# Minibinder design against a Panagrolaimus DJ-1/PfpI domain-containing protein

The target is a DJ-1/PfpI domain-containing protein from Panagrolaimus.

Target sequence: MAPKVLVIAFKDVEDTELVVTVDVLRRAEIDVTVANLNDEEYFVCSRKTTIKAEALFKDILDKDFDAVIVPGTYKFYVKHLGIFCLLF

Starting binder: ERRRLRLTPLEDFDPDLVIFRDGTRSEAYLFLVEDEEGRRFYVLIFMRNDEEVIIAARVDLPPQ

Co-folded model of the target and the binder:
């Protein structure tokens, strides 16, 4: 059974880090879900790339993942730290 | 046969935060690297239970 990983997207996430992290994980046959923390279908990245999320964060709170990955800048990690307590 | 690899970092990114099922955390480091033959890879490196985990994916980038 493939590992299940949640990747958290959010407004102003680094475009490259998000996409490449997902790409590398999927090439390793890891089951990745990209969920938007902002609970909207689309999110806009730091360099203004608009991406459609695969899930809304509110819809995955009850789902089980082997790991959660937060891509990108230290600044957004610190700002959203409280949300990690909700997942565990 | 394993070739001798000399990996040249072309870019490193801000670390990702990884939180595992047991609540332990790691920082994952993402690099774009190039070997001696010009092949390019993204490499994601993190620690899991004091073990280094390396995930690499070969990418062919267009010429600049």
């Amino acid at each position: 059974m493939a590992p299940k990983v949640l990747v958290i997207a959010f407004k102003d996430v680094e475009d490259t880090e998000l996409v490449v992290t997902v790409d590398v994980l999927r090439r390793a046959e890891i089951d990745v879900t990209v969920a938007n923390l902002n609970d909207e279908e689309y999110f806009v990245c730091s360099r203004k790339t608009t991406i459609k999320a695969e899930a809304l964060f509110k819809d995955i709170l009850d789902k089980d993942f082997d790991a959660v990955i937060v891509p990108g800048t230290y600044k957004f990690y610190v700002k959203h730290l409280g949300i990690f307590c909700l997942l565990f | 046969e394993r070739r001798r690899l000399r990996l040249t970092p072309l870019e490193d990114f801000d670390p990702d935060l990884v939180i595992f099922r047991d609540g332990t955390r790691s920082e994952a480091y993402l690099f774009l690297v190039e070997d001696e033959e010009g092949r390019r890879f993204y490499v994601l490196i993190f620690m899991r239970n004091d073990e280094e985990v390396i995930i690499a994916a070969r990418v062919d980038l267009p010429p600049q």

Every structure and outcome here reflects a computer model's view of the interface, and none is a laboratory measurement.

1. Should the binder carry Val18Arg, Arg21Glu and Arg25Leu, its predicted affinity falls sharply. The mutant cannot be placed reliably on the target. Originally, binder Val18 rests on target Ile69, and binder Arg21 forms salt bridges with target Asp64 and Asp66. A charge on that hydrophobic patch and an acid beside those acids are both plausible liabilities.

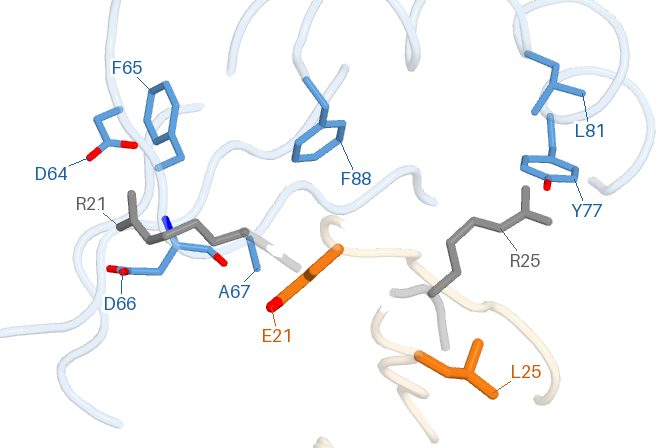
Arg21Glu and Arg25Leu are overlaid on the earlier pose near target Asp64, Asp66 and Tyr77, with old side chains gray, new ones orange and target residues blue. Here and below, any dashes link polar atoms that lie close in one sampled model; some don't hold up in repeat predictions, and the text doesn't count them.

2. The computed binding call for Asp14Glu, Phe20Met and Arg25Asn is a loss against the starting design. No dependable complex emerges. Binder position 14, previously close to target Glu17, stays acidic, and flexible methionine may cover target Ala67 less well than the phenylalanine ring.

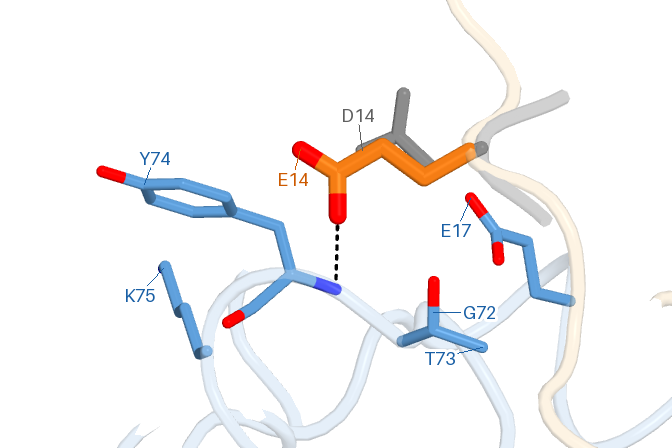
Asp14Glu is shown with target Glu17, Gly72 and Thr73.

3. Pro15Ile, Phe20Ile and Arg21His are predicted to weaken binding. The binding mode is again uncertain. Histidine is shorter than arginine and mostly uncharged, so it probably cannot maintain the salt bridges to target Asp64 and Asp66.

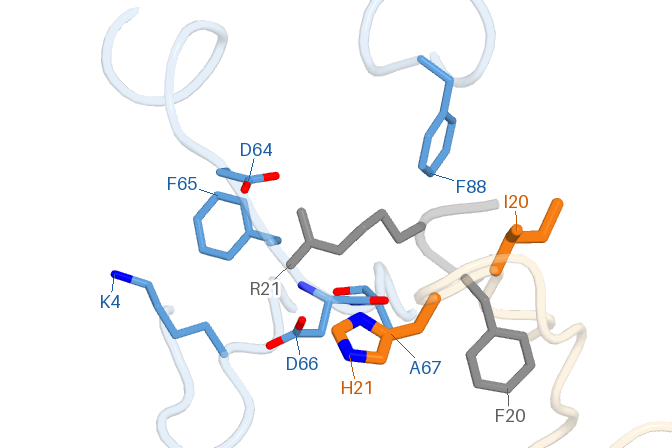
Arg21His and Phe20Ile are overlaid on the earlier pose near target Asp64, Asp66 and Ala67.

4. Given Asp16Val, Leu17Pro and Ala57Pro, the model expects greatly improved binding, and all three carry forward. Binder Val16 gives up hydrogen bonds to target Thr21 and Gly72, but still lies against Ile69 and Pro71 and no longer sets a negative charge beside Glu17. That relief may explain the gain, though no mutant isolates it. Binder Pro17 keeps the backbone hydrogen bond to target Val70 and may stiffen the strand, while binder Pro57 retains contact with target Arg27.

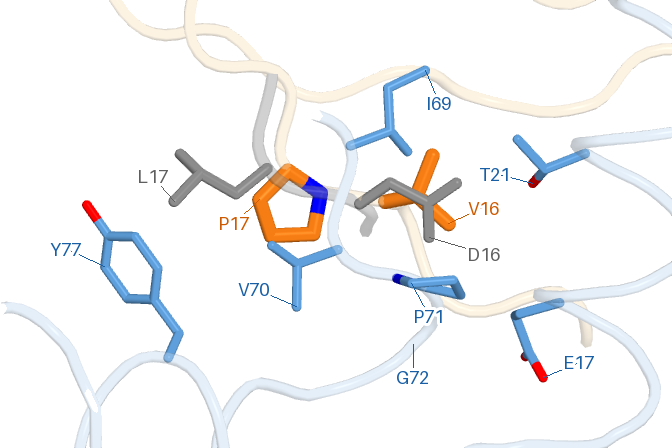
Asp16Val and Leu17Pro are shown with target Glu17, Ile69, Val70 and Pro71.

5. The model says Asp14Arg, Arg48Lys and Leu61Tyr weaken the interface relative to the best design so far. Binder Arg14 turns repulsion from target Glu14 and Glu17 into salt bridges, although binder Val16 loses its contact with Glu17. The other substituted positions make no lasting contact, so the interface does not readily explain the loss.

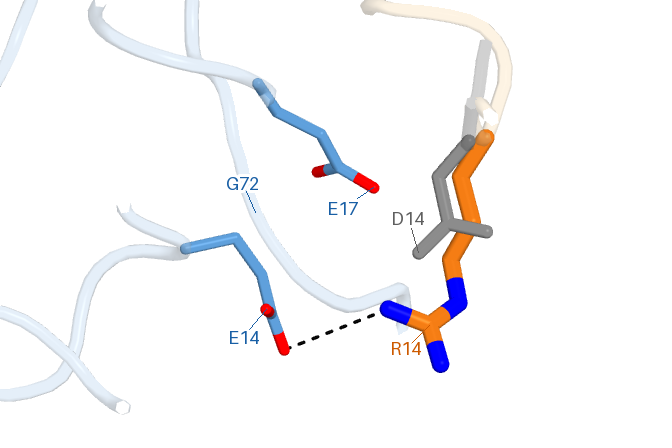
Asp14Arg is shown with target Glu14, Glu17 and Gly72.

6. With Phe13Tyr, Val18Trp and Leu44Tyr, the binder's predicted hold is much looser. The mutant has no trustworthy placement. Before substitution, binder Phe13 covers target Thr16, Glu17 and Val20, binder Val18 meets target Ile69, and binder Leu44 meets target Thr21 and Val24. These sites may lack room for larger, more polar side chains.

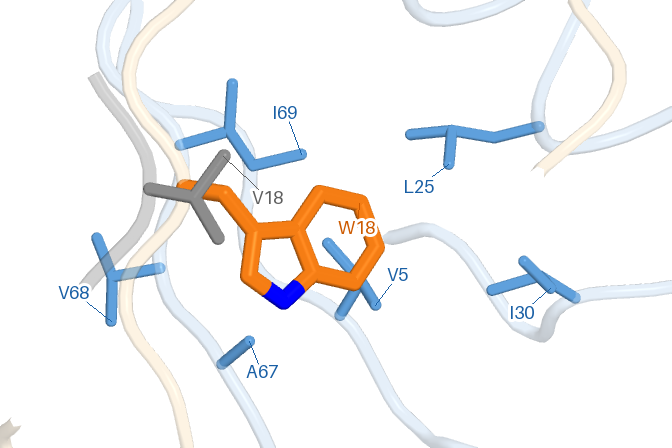
Val18Trp is overlaid on the earlier pose near target Leu25, Ile30 and Ile69.

7. Should the binder carry Asp12Ala, Arg21Gln and Arg25Lys, its expected affinity drops steeply. The model settles on no clear arrangement. Neutral glutamine cannot form salt bridges with target Asp64 and Asp66, a likely cost. Binder Arg25 also supplies a hydrogen bond to target Tyr77 in the best design so far, but its worth cannot be separated here.

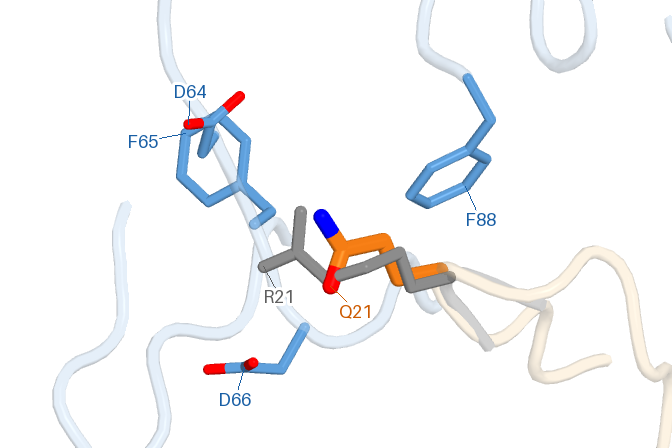
Arg21Gln is shown with target Asp64, Asp66 and Phe88.

8. The computed binding call for Val18Ile, Arg25Ile and Arg58Lys is a gain, and all three carry forward. Binder Ile18 presents a slightly larger hydrophobic group to target Ile69. Binder Ile25 trades the hydrogen bond with target Tyr77 for nonpolar contact, and binder Lys58 preserves the interactions with target Arg27, Ala28 and Glu29. Better hydrophobic fit is a reasonable inference.

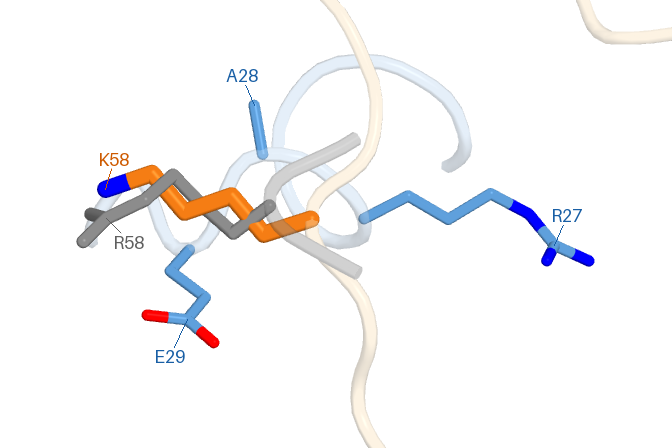
Arg58Lys is shown with target Arg27, Ala28 and Glu29.

9. Glu11Pro, Asp14Arg and Arg21Lys are predicted to leave binding about unchanged, and are not kept. Binder Lys21 holds the salt bridge to target Asp64 but loses that to Asp66, while binder Arg14 pairs with target Glu17. These effects may cancel, or a positive charge at binder position 21 may be enough.

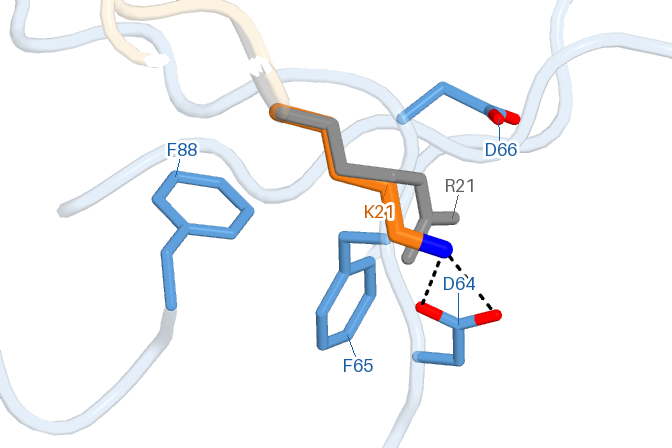
Arg21Lys is shown with target Asp64, Asp66 and Phe88.

10. Given Phe13Leu, Pro17Ser and Phe20Ile, the model expects greatly diminished binding. Binder Leu13 no longer reaches target Val20, and binder Ile20 only grazes target Ala67. Binder Ser17 keeps its backbone bond, but binder Ile19 and Ile25 lose their packing against target Tyr77. Smaller side chains and a more flexible strand may both contribute.

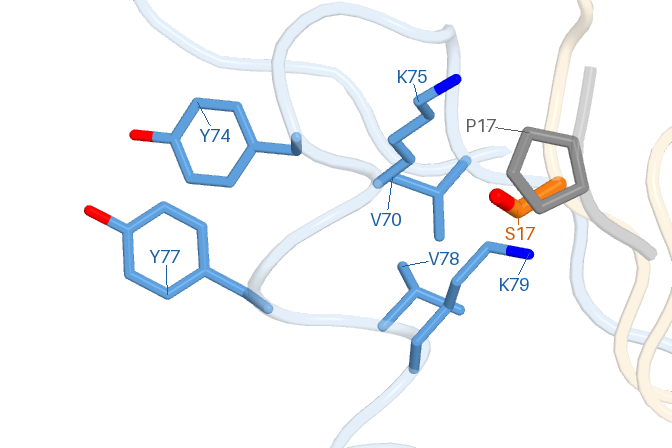
Pro17Ser is shown with target Val70, Tyr74 and Tyr77.

11. The model says Pro17Ile, Ile18His and Leu44Phe severely weaken the interface. Without a reliable complex, explanations are tentative. Proline's rigidity is gone, polar histidine replaces the hydrophobic partner of target Ile69, and phenylalanine may crowd target Thr21 and Val24.

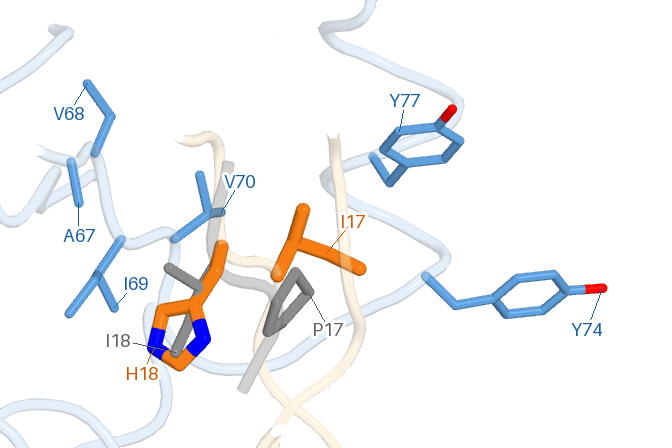
Pro17Ile and Ile18His are shown with target Ile69, Val70 and Tyr77.

12. With Phe13Val, Asp14Arg and Ala56Arg, the modelled hold is far looser. Binder Val13 merely brushes target Thr16 and Glu17 and misses Val20. Binder Arg14 forms no salt bridge this time, and binder Arg56 stays peripheral. Since Asp14Arg also appears in a roughly neutral mutant, losing the phenylalanine ring is the likelier cause.

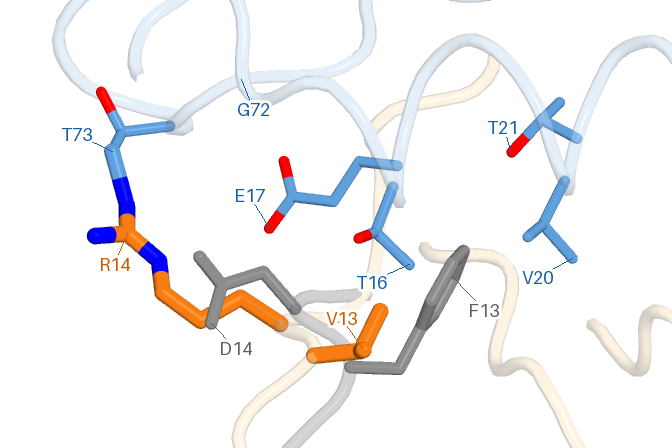
Asp14Arg and Phe13Val are shown with target Thr16, Glu17, Val20 and Thr73.

13. Should the binder carry Asp14Glu, Val16Ile and Ile19Val, its predicted affinity falls a long way. Binder Glu14 and Ile16 make only glancing contacts, binder Val19 falls short of target Phe84, and binder Phe13 slips off target Val20. Each substitution adds or removes just one carbon, which suggests a closely fitted stretch.

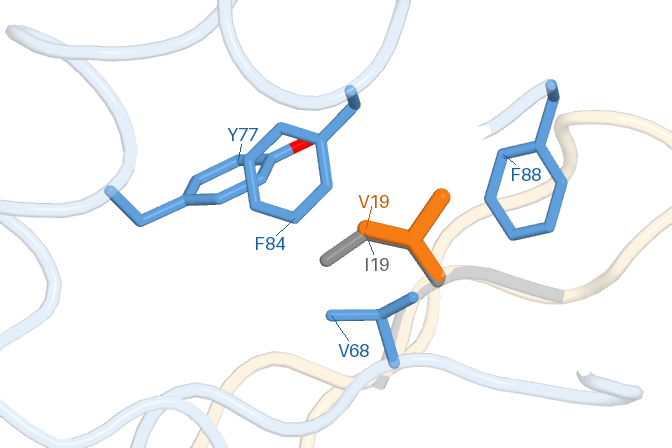
Ile19Val is shown with target Val68, Tyr77, Phe84 and Phe88.

14. The computed binding call for Ile25Phe, Ala56Phe and Lys58Ala is essentially no change, and none is kept. Binder Phe25 reaches target Tyr74 as well as Tyr77, while binder Phe56 hardly engages. Binder Ala58 retains the backbone bond to target Arg27 and the contacts with Ala28 and Glu29, so a long side chain seems unnecessary there.

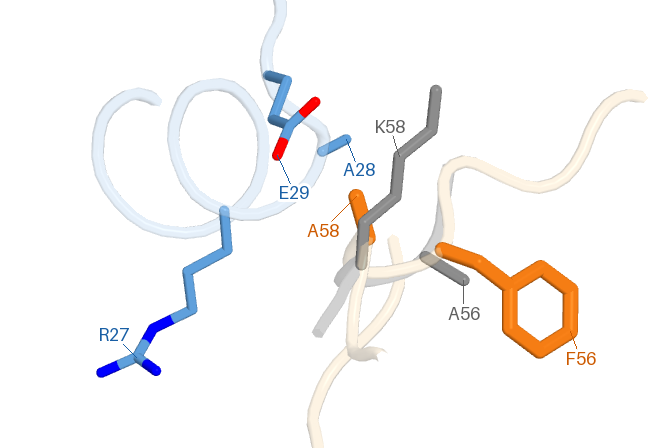
Lys58Ala and Ala56Phe are shown with target Arg27, Ala28 and Glu29.

15. Pro17Leu, Ile18Val and Pro57Ala are predicted to weaken binding greatly. All three restore starting residues. Binder Leu17 gains contact with target Tyr74 and Tyr77, and binder Ala57 with target Val24. However, binder Ile19 leaves target Phe88, and binder Arg21 sits less snugly on target Asp66. The prolines may matter more for backbone shape than for their own contacts.

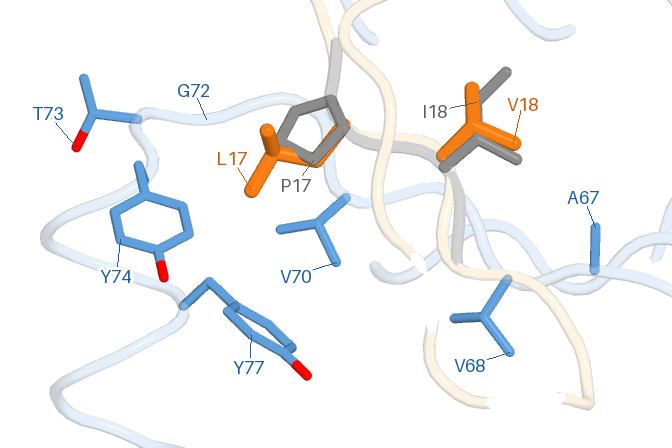
Pro17Leu and Ile18Val are shown with target Val70, Tyr74 and Tyr77.

16. Given Pro17Glu, Ile18Met and Phe20Trp, the model expects diminished binding. The new residues still meet target Val70, Ile69 and Ala67, respectively. Yet packing is lost between binder Ile19 and target Tyr77 and Phe88, and between binder Arg21 and target Asp66, suggesting that the strand seats less well.

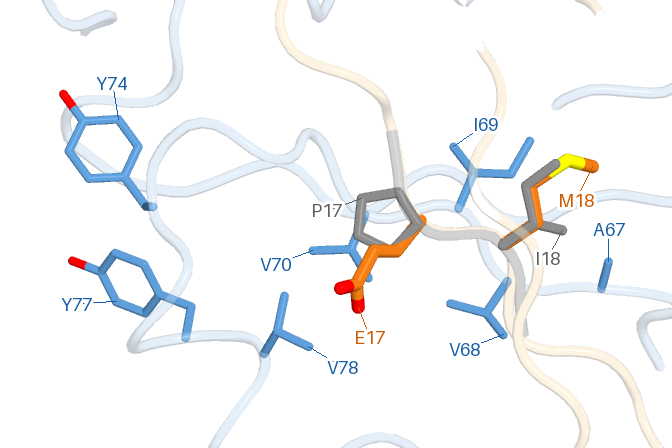
Pro17Glu and Ile18Met are shown with target Ile69, Val70 and Tyr77.

The best design overall is mutant 8, predicted to bind far better than the start. It carries Asp16Val, Leu17Pro, Val18Ile, Arg25Ile, Ala57Pro and Arg58Lys.

Final binder: ERRRLRLTPLEDFDPVPIIFRDGTISEAYLFLVEDEEGRRFYVLIFMRNDEEVIIAPKVDLPPQ

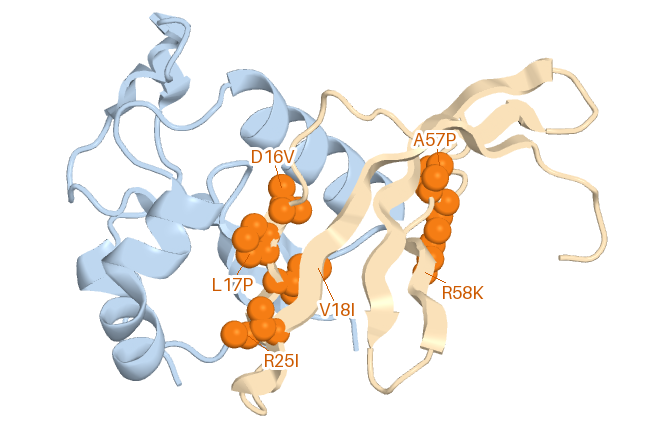
The final complex is shown with the target pale blue, the binder pale orange and side chains that differ from the start as orange spheres.

The predictions favor a binder strand and adjoining loop that hydrogen-bond to the backbone of target Asp66, Val68 and Val70. Because substitutions come in groups, each positional preference is an inference. Along this stretch, the binder does best with small, nonpolar Val16, rigid Pro17, aliphatic Ile18 against target Ile69, and Ile19 reaching target Tyr77, Phe84 and Phe88. Binder Phe20 covers target Ala67, and a positive residue at binder position 21 complements target Asp64 and Asp66.

Against the target helix from Thr16 to Ala28, the predictions favor binder Phe13, Leu44 and Pro57. Binder position 25 accepts isoleucine or phenylalanine beside target Tyr77, and binder position 58 appears tolerant. In the binder, they disfavor an acid at 16, losing the proline at 17, polar or bulky residues at 18, a neutral or acidic residue at 21, smaller side chains at 13 or 19, and aromatic rings at 44. Reversing the charge at 14 brings no predicted gain in any mutant tried, even when salt bridges form.